A minibinder against the C-terminal domain of chicken glutathione S-transferase

The surface covered by the binder, on the C-terminal domain of chicken glutathione S-transferase, was largely helical. It included a row of acidic side chains, a neighboring stretch of nonpolar ones, and several basic residues around the edges.

Target sequence: DLKERALIDMYVEGLADLYELIMMNVVQPADKKEEHLANALDKAANRYFPVFEKVLKDHGHDFLVGNKLSRADVHLLETILAVEESKPDALAKFPLLQSFKARTSNIPNIKKFLQPGSQRKPRL

The binder had 66 residues and laid two helices across this surface. Its starting sequence was: NLKKKAPILIEIILHYYKMALIVIREIGDDEESKEEVKETKKSARRRVKRTIKFFAKLEKEEEEKQ

Computed backbone of the complex, before any changes:
């Protein structure tokens, strides 16, 4: 349980790092936005997603930690969706992440949250 | 403008964690779910503090160039 908490925290912090990197594009100067987004997407594809694909492959379970849903899974789903807004084919090389996305998106409470008009996409 | 960028990024960070909090609370209210909520809030506060410190450092460096 303590080991699982440490893994969950580590995964959440890594996913938050990636999400923040992507969203920092909002504050980039106009002439730097394309380069910044390309760099963020490259890290998603070549550093972050391979790690989470391997995590799922190594234990063969449906969730990142403890064979049950945790905040790490919620953050992974949200980060995947954020990446796909800019790169729709982002998961092409990651079949386990594709299955993870489909499976997690169909959990009833998460599916409800993902529907249009939910609290997920408030306008700033 | 550095002063405008910090609030924008902080709002984005807080929104990311708000989405996680909403989902976690809807899944359940057992002790494990309550711990997940607590850790999510802790992570959010840590990142907000880091962002504030980062932009404060940049603003100070810009002033020293003047």
């Amino acid at each position: 349980d303590l080991k699982e908490r440490a893994l969950i925290d580590m995964y959440v912090e890594g996913l938050a790092d990636l999400y923040e990197l992507i969203m920092m594009n909002v504050v980039q100067p106009a002439d730097k936005k394309e380069e910044h987004l390309a760099n963020a997407l490259d890290k998603a594809a070549n550093r972050y997603f391979p790690v989470f694909e391997k995590v799922l492959k190594d234990h063969g379970h449906d969730f990142l930690v403890g064979n049950k849903l945790s905040r790490a899974d919620v953050h992974l789903l949200e980060t995947i969706l954020a990446v796909e807004e800019s790169k729709p084919d982002a998961l092409a090389k990651f079949p386990l992440l594709q299955s993870f996305k489909a499976r997690t998106s169909n959990i009833p409470n998460i599916k409800k949250f993902l529907q249009p008009g939910s609290q997920r996409k408030p306008r700033l | 403008n550095l002063k405008k960028k910090a609030p924008i990024l902080i709002e984005i960070i807080l929104h990311y964690y708000k989405m996680a909090l909403i989902v976690i609370r809807e899944i359940g209210d057992d002790e494990e779910s309550k711990e997940e909520v607590k850790e999510t809030k802790k992570s959010a506060r840590r990142r907000v503090k880091r962002t504030i410190k980062f932009f404060a450092k940049l603003e100070k460096e810009e002033e020293e160039k003047q």

All structures and binding effects described here came from computational prediction, and none was measured in a laboratory. Each variant was made from, and compared with, the working design, meaning the best design up to that point. Replacements were always in the binder.

The first variant was Arg46His/Arg50His, in the second helix. Arg46 had formed a salt bridge with target Glu13, and Arg50 with target Asp17 and Glu20. The calculation disfavored the pair. Neither histidine held a steady contact, and binder Ser43 lost its hydrogen bond to target Glu13. Histidine, shorter and mostly neutral, was probably a poor partner for the acidic row.

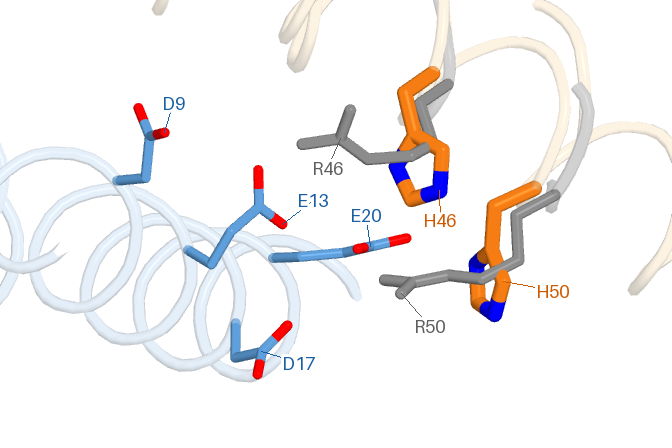
Arg46His/Arg50His near target Asp9, Glu13, Asp17 and Glu20, with old side chains gray, new ones orange and target residues blue. Each close-up shows one of several predicted models, with close polar atoms joined by dashes; the text goes by what most predictions agree on, which may be fewer bonds.

Ile24Met changed a first-helix residue that rested against target Arg71. The modelled interaction got stronger. Methionine touched target Leu69 and Ser70 as well as Arg71, and binder Met19 and Ala20 gained contact with target Val74. The longer, unbranched chain seemed better able to reach the adjoining loop. This became the working design.

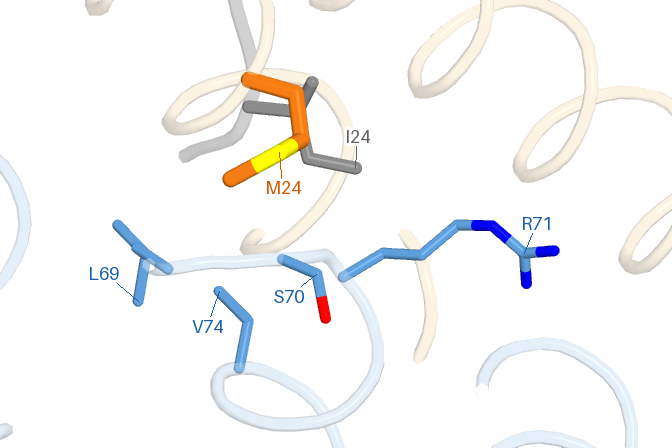
Ile24Met with target Leu69, Ser70, Arg71 and Val74.

Glu39Arg reversed a second-helix charge that lay against target Arg71 and near the similarly negative target Asp9. The modelled interaction weakened. Arginine formed a salt bridge with Asp9 but brought its positive charge close to Arg71, apparently exchanging one repulsion for another.

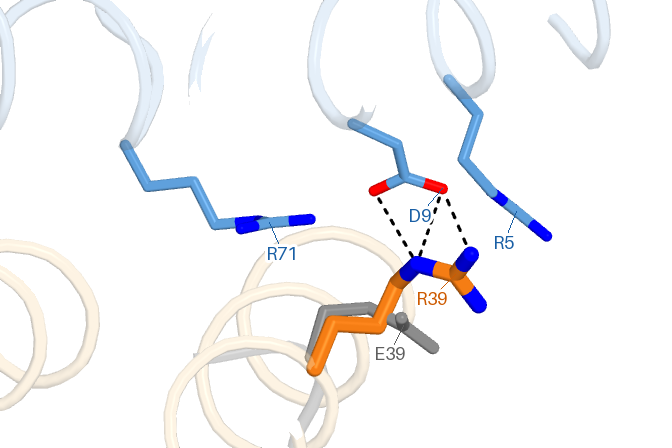
Glu39Arg with target Arg5, Asp9 and Arg71.

One turn away, Glu36Arg replaced a glutamate that touched target Ser70 and held target Arg71 by a salt bridge and a hydrogen bond to its backbone. This variant was disfavored by the calculation. The new arginine only grazed Arg71 and made neither bond, plausibly because the positive side chains repelled each other.

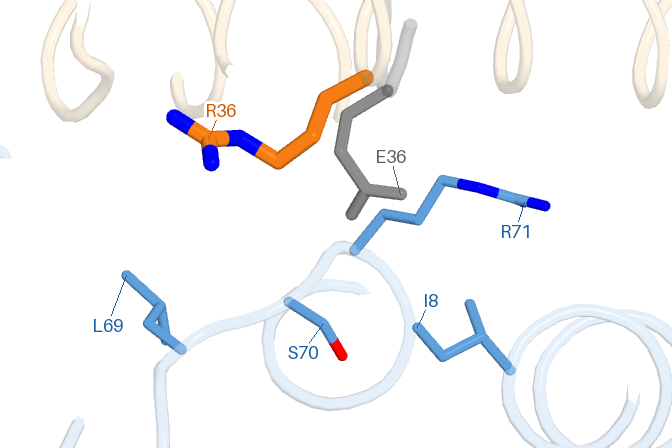
Glu36Arg with target Ile8, Leu69, Ser70 and Arg71.

Glu36Thr put a short, neutral residue in place of the same partner of target Ser70 and Arg71. The modelled interaction got weaker. Threonine still touched Arg71 but lost both bonds and the Ser70 contact, probably for lack of reach.

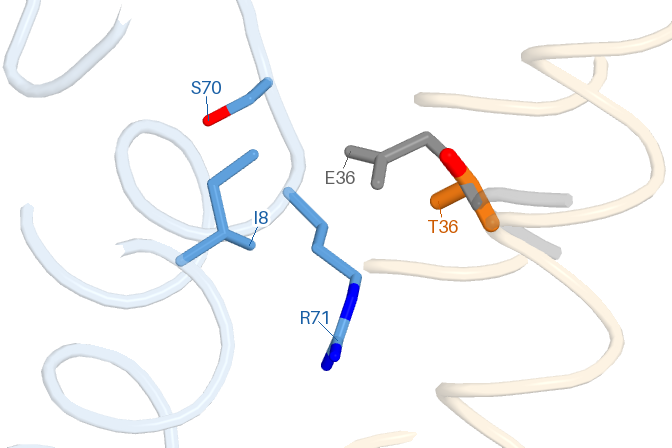
Glu36Thr with target Ile8, Ser70 and Arg71.

Glu36Gln exchanged that glutamate, with its bonds to target Arg71, for an amide of the same length. The calculation favored it, and it joined the working design. Glutamine gave up the salt bridge but still touched target Ser70 and Arg71 and kept the backbone hydrogen bond. Together, the replacements here suggested that this bond mattered more than negative charge, although the contacts did not explain why glutamine surpassed glutamate.

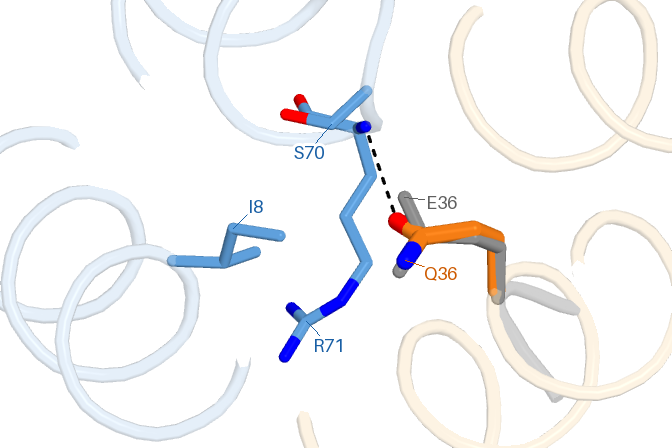
Glu36Gln with target Ile8, Ser70 and Arg71.

Ala20Trp/Glu32Tyr altered both helices. Ala20 had sat against target Val74 and His75, while Glu32 had formed a salt bridge with target Lys68. The modelled interaction became much weaker. Tryptophan touched target Val74 and Glu78, and tyrosine lay against Lys68 and hydrogen-bonded to the backbone of target Leu69. Binder Ile12 and Tyr16 lost contacts, suggesting that the bulky tryptophan displaced the first helix, though neither replacement was tested alone.

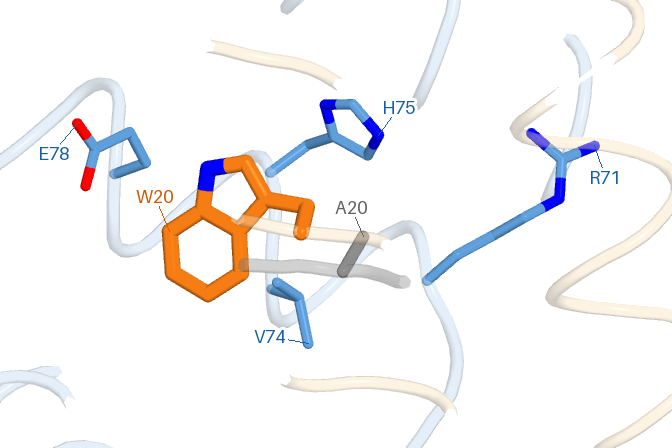
Ala20Trp with target Arg71, Val74, His75 and Glu78.

Tyr16Leu removed a first-helix ring seated among target Ala16, Tyr19, His75 and Glu78. The tyrosine had also hydrogen-bonded to target Thr79 and the backbones of target Leu15 and His75. The calculation disfavored the change. Leucine kept the same packing partners but none of the hydrogen bonds, and probably filled the site less completely.

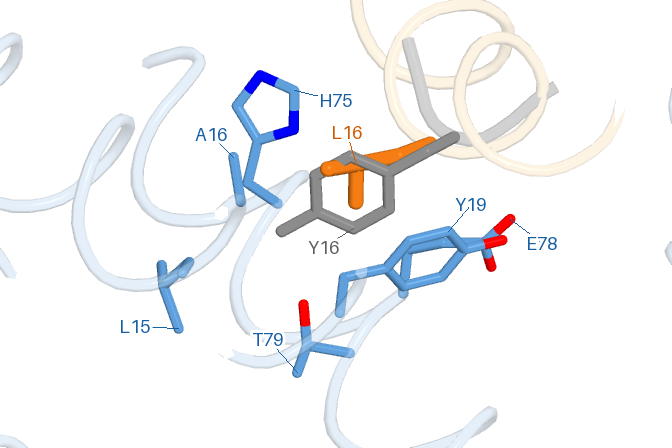
Tyr16Leu with target Leu15, Ala16, Tyr19, His75, Glu78 and Thr79.

Glu39Arg was tried again with binder Gln36 now in place and Glu39 still resting on target Arg71. The modelled interaction got weaker. Arginine paired with target Asp9 but lay near both Arg5 and Arg71 of the target, whose repulsion likely outweighed the salt bridge.

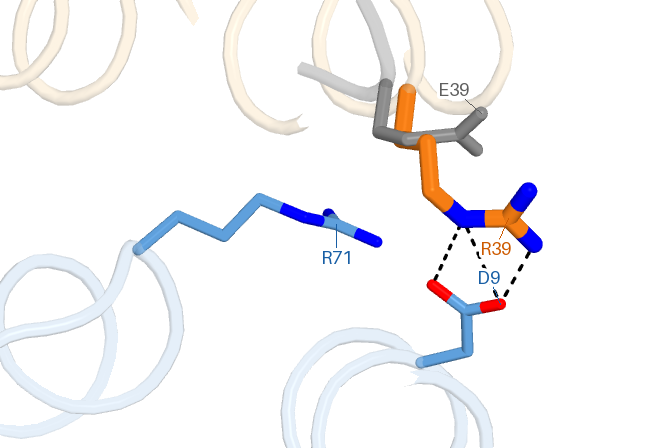
Glu39Arg with target Asp9 and Arg71.

Met19Phe/Thr51Ile changed a first-helix methionine surrounded by target Val74, Leu77, Glu78, Phe113 and Leu114, and a second-helix threonine that only brushed target Glu20. The pair was favored by the calculation and carried forward. Phenylalanine lost Leu77, kept the other neighbors and added target Arg120, while isoleucine settled against Glu20. An aromatic ring in a largely nonpolar pocket may have helped, as may the added packing at position 51, but their contributions could not be separated.

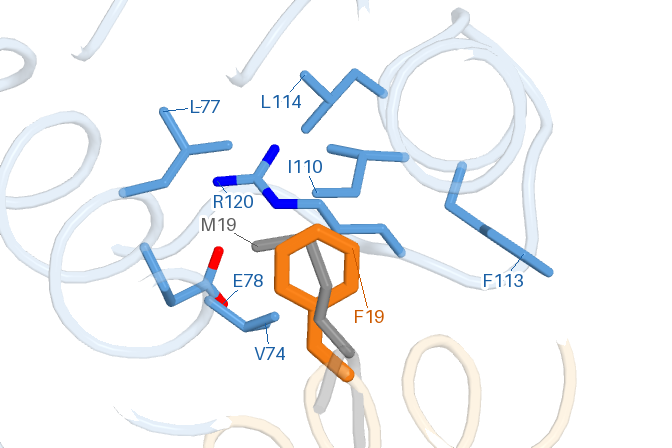
Met19Phe with target Val74, Leu77, Glu78, Ile110, Phe113, Leu114 and Arg120.

Glu32Gln neutralized the binder's salt-bridge partner for target Lys68. The modelled interaction stayed about the same, and the working design was retained. Glutamine still touched Lys68 without the bridge, suggesting that this charge pair contributed little.

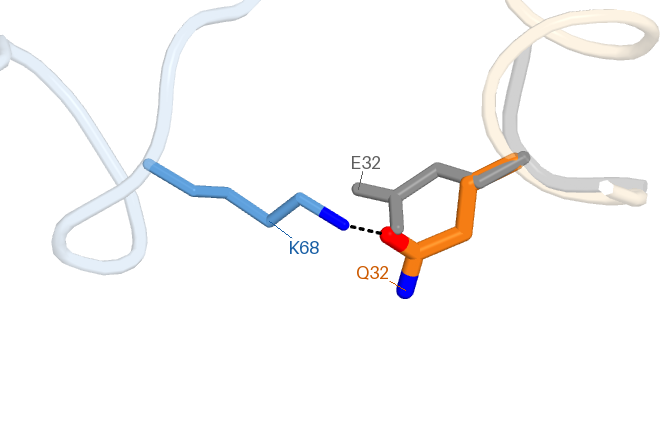
Glu32Gln with target Lys68.

Ala20Glu placed a longer, charged side chain where alanine met target Val74 and His75. The calculation strongly disfavored it. Glutamate kept those neighbors, reached target Arg71 and hydrogen-bonded to His75, but binder Met24 lost target Leu69, and binder Glu26 lost target Lys112 and Phe113. As with tryptophan, the site appeared too tight, and partly burying a charge may have added to the cost.

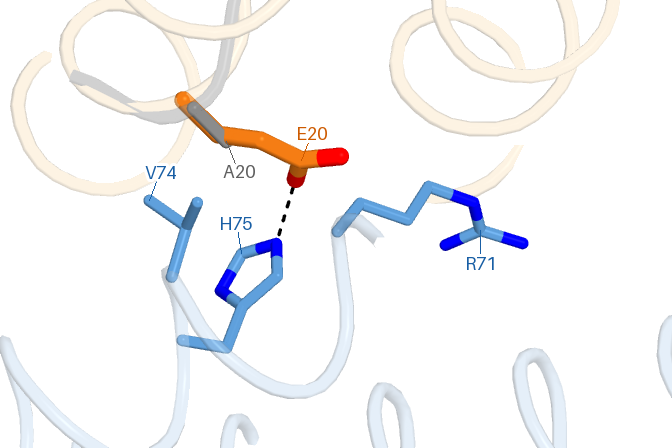
Ala20Glu with target Arg71, Val74 and His75.

In the second helix, Arg47Asn/Phe55Arg replaced an arginine that bridged target Glu13, Asp17 and Glu20, and a phenylalanine that lay on target Met24. This variant was heavily disfavored by the calculation. The binder could not be placed reliably, so no new contacts could be assigned. Removing a charge network and a nonpolar contact together probably cost too much, though the share of each was unknown.

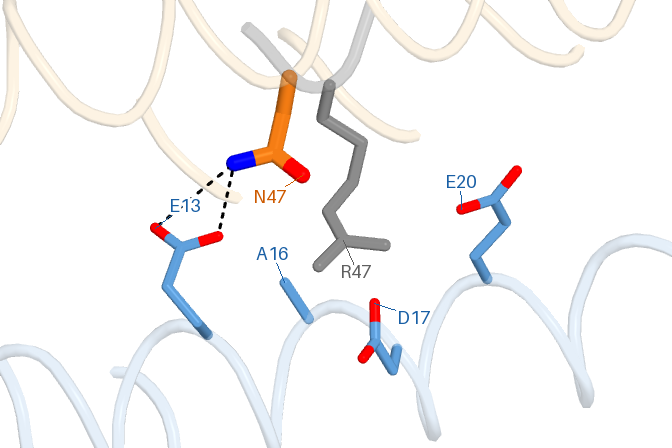
Arg47Asn with target Glu13, Ala16, Asp17 and Glu20.

Ile13Arg changed a first-helix residue nestled against target Tyr19 and Glu20. The modelled interaction weakened greatly. Arginine gained a salt bridge with Glu20 but left Tyr19, and binder Lys5, Leu9 and Ile12 each lost a contact. The long, charged chain seemed to unsettle the packing at this end of the helix.

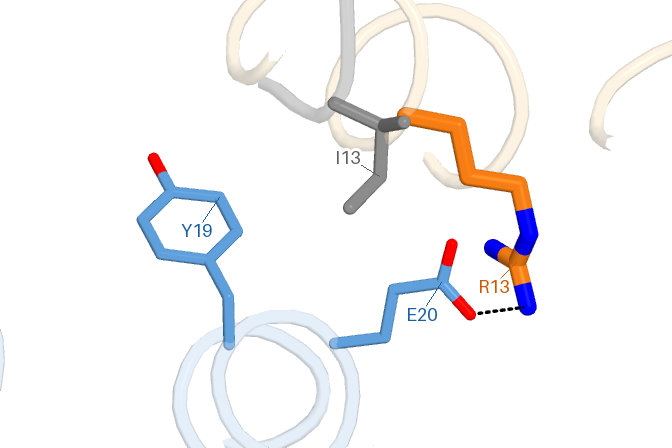
Ile13Arg with target Tyr19 and Glu20.

Tyr16Phe/Ile27Gln removed the hydroxyl from the tyrosine bonded to target Leu15, His75 and Thr79, and replaced an isoleucine touching target Leu69. The calculation was essentially indifferent, and the pair was not kept. Phenylalanine held the ring's packing without hydrogen bonds, and glutamine still touched Leu69. Set beside Tyr16Leu, this suggested that the ring mattered more than the hydroxyl, unless the two replacements offset each other.

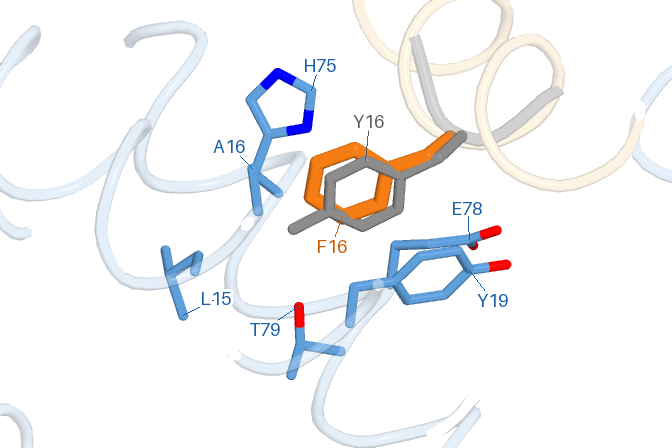
Tyr16Phe with target Leu15, Ala16, Tyr19, His75, Glu78 and Thr79.

Thr40Trp enlarged a second-helix residue that scarcely reached target Arg71. The modelled interaction got far weaker. Tryptophan found no steady partner, binder Gln36 lost its hold on Arg71, and binder Glu32 lost its bridge to target Lys68. The large ring probably pushed this stretch of helix away.

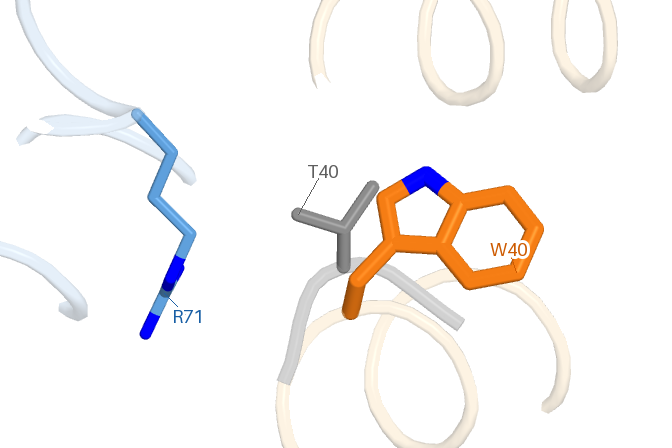
Thr40Trp with target Arg71.

Tyr16Leu/Val37Ala combined removal of the ring among target Ala16, Tyr19, His75 and Glu78 with trimming of a second-helix valine that had no lasting target contact. The calculation disfavored the combination. Leucine again packed without hydrogen bonds, and alanine made no steady contact. Given the result for Tyr16Leu alone, the missing ring was the likelier cause.

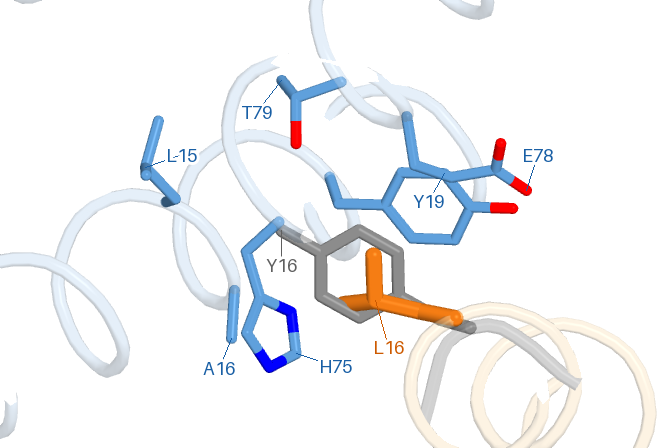
Tyr16Leu with target Leu15, Ala16, Tyr19, His75, Glu78 and Thr79.

Ser43Asn lengthened a second-helix residue hydrogen-bonded to target Glu13. The modelled interaction was about unchanged, and the variant was set aside. Asparagine touched Glu13 and hydrogen-bonded to target Asp9 and Arg71, but binder Arg46 lost its salt bridges to Asp9 and Glu13. Gains and losses apparently cancelled.

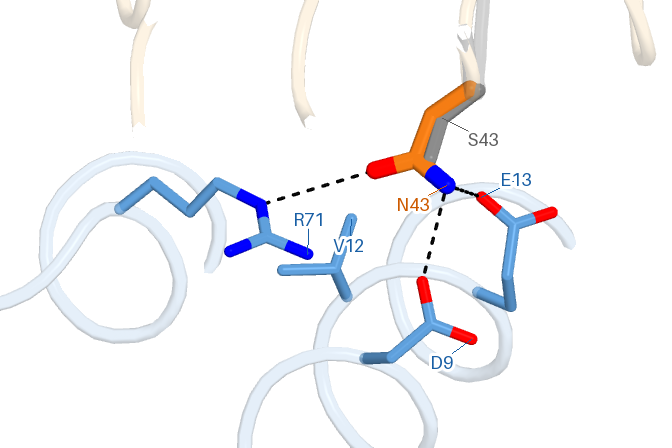
Ser43Asn with target Asp9, Val12, Glu13 and Arg71.

The best design overall carried Met19Phe/Ile24Met/Glu36Gln/Thr51Ile. The calculation strongly favored it over the start and predicted its interface with confidence.

Final sequence: NLKKKAPILIEIILHYYKFALIVMREIGDDEESKEQVKETKKSARRRVKRIIKFFAKLEKEEEEKQ

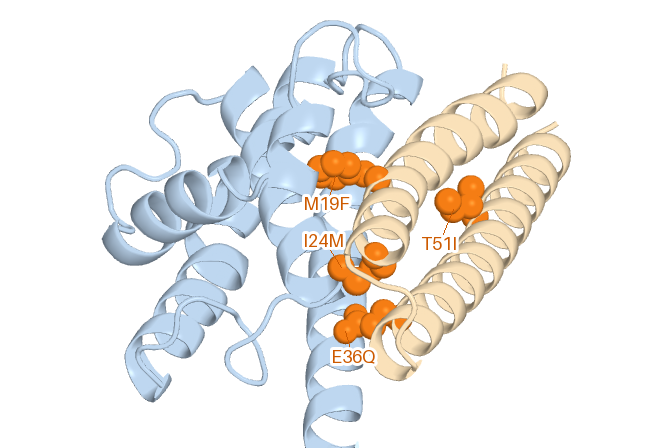
The whole final complex, with the target pale blue, the binder pale orange and the side chains that differ from the start as orange spheres.

On the first helix, the predictions favored mostly nonpolar side chains matched to the available space: an aromatic ring at position 16 beside target Tyr19 and His75, a small alanine at 20 against target Val74 and His75, isoleucine rather than arginine at 13, and methionine at 24 reaching target Leu69. Phenylalanine at 19, near target Phe113, was favored jointly with isoleucine at 51.

On the second helix, they favored glutamine at 36, bonded to the backbone of target Arg71. They also favored keeping arginines at 46, 47 and 50 along the acidic row and phenylalanine at 55 on target Met24, although these were tested only in pairs. The choices to avoid, by the same predictions, were arginine at 36 or 39 near target Arg71, a short side chain at 36, bulk or charge at 20, and a large ring at 40.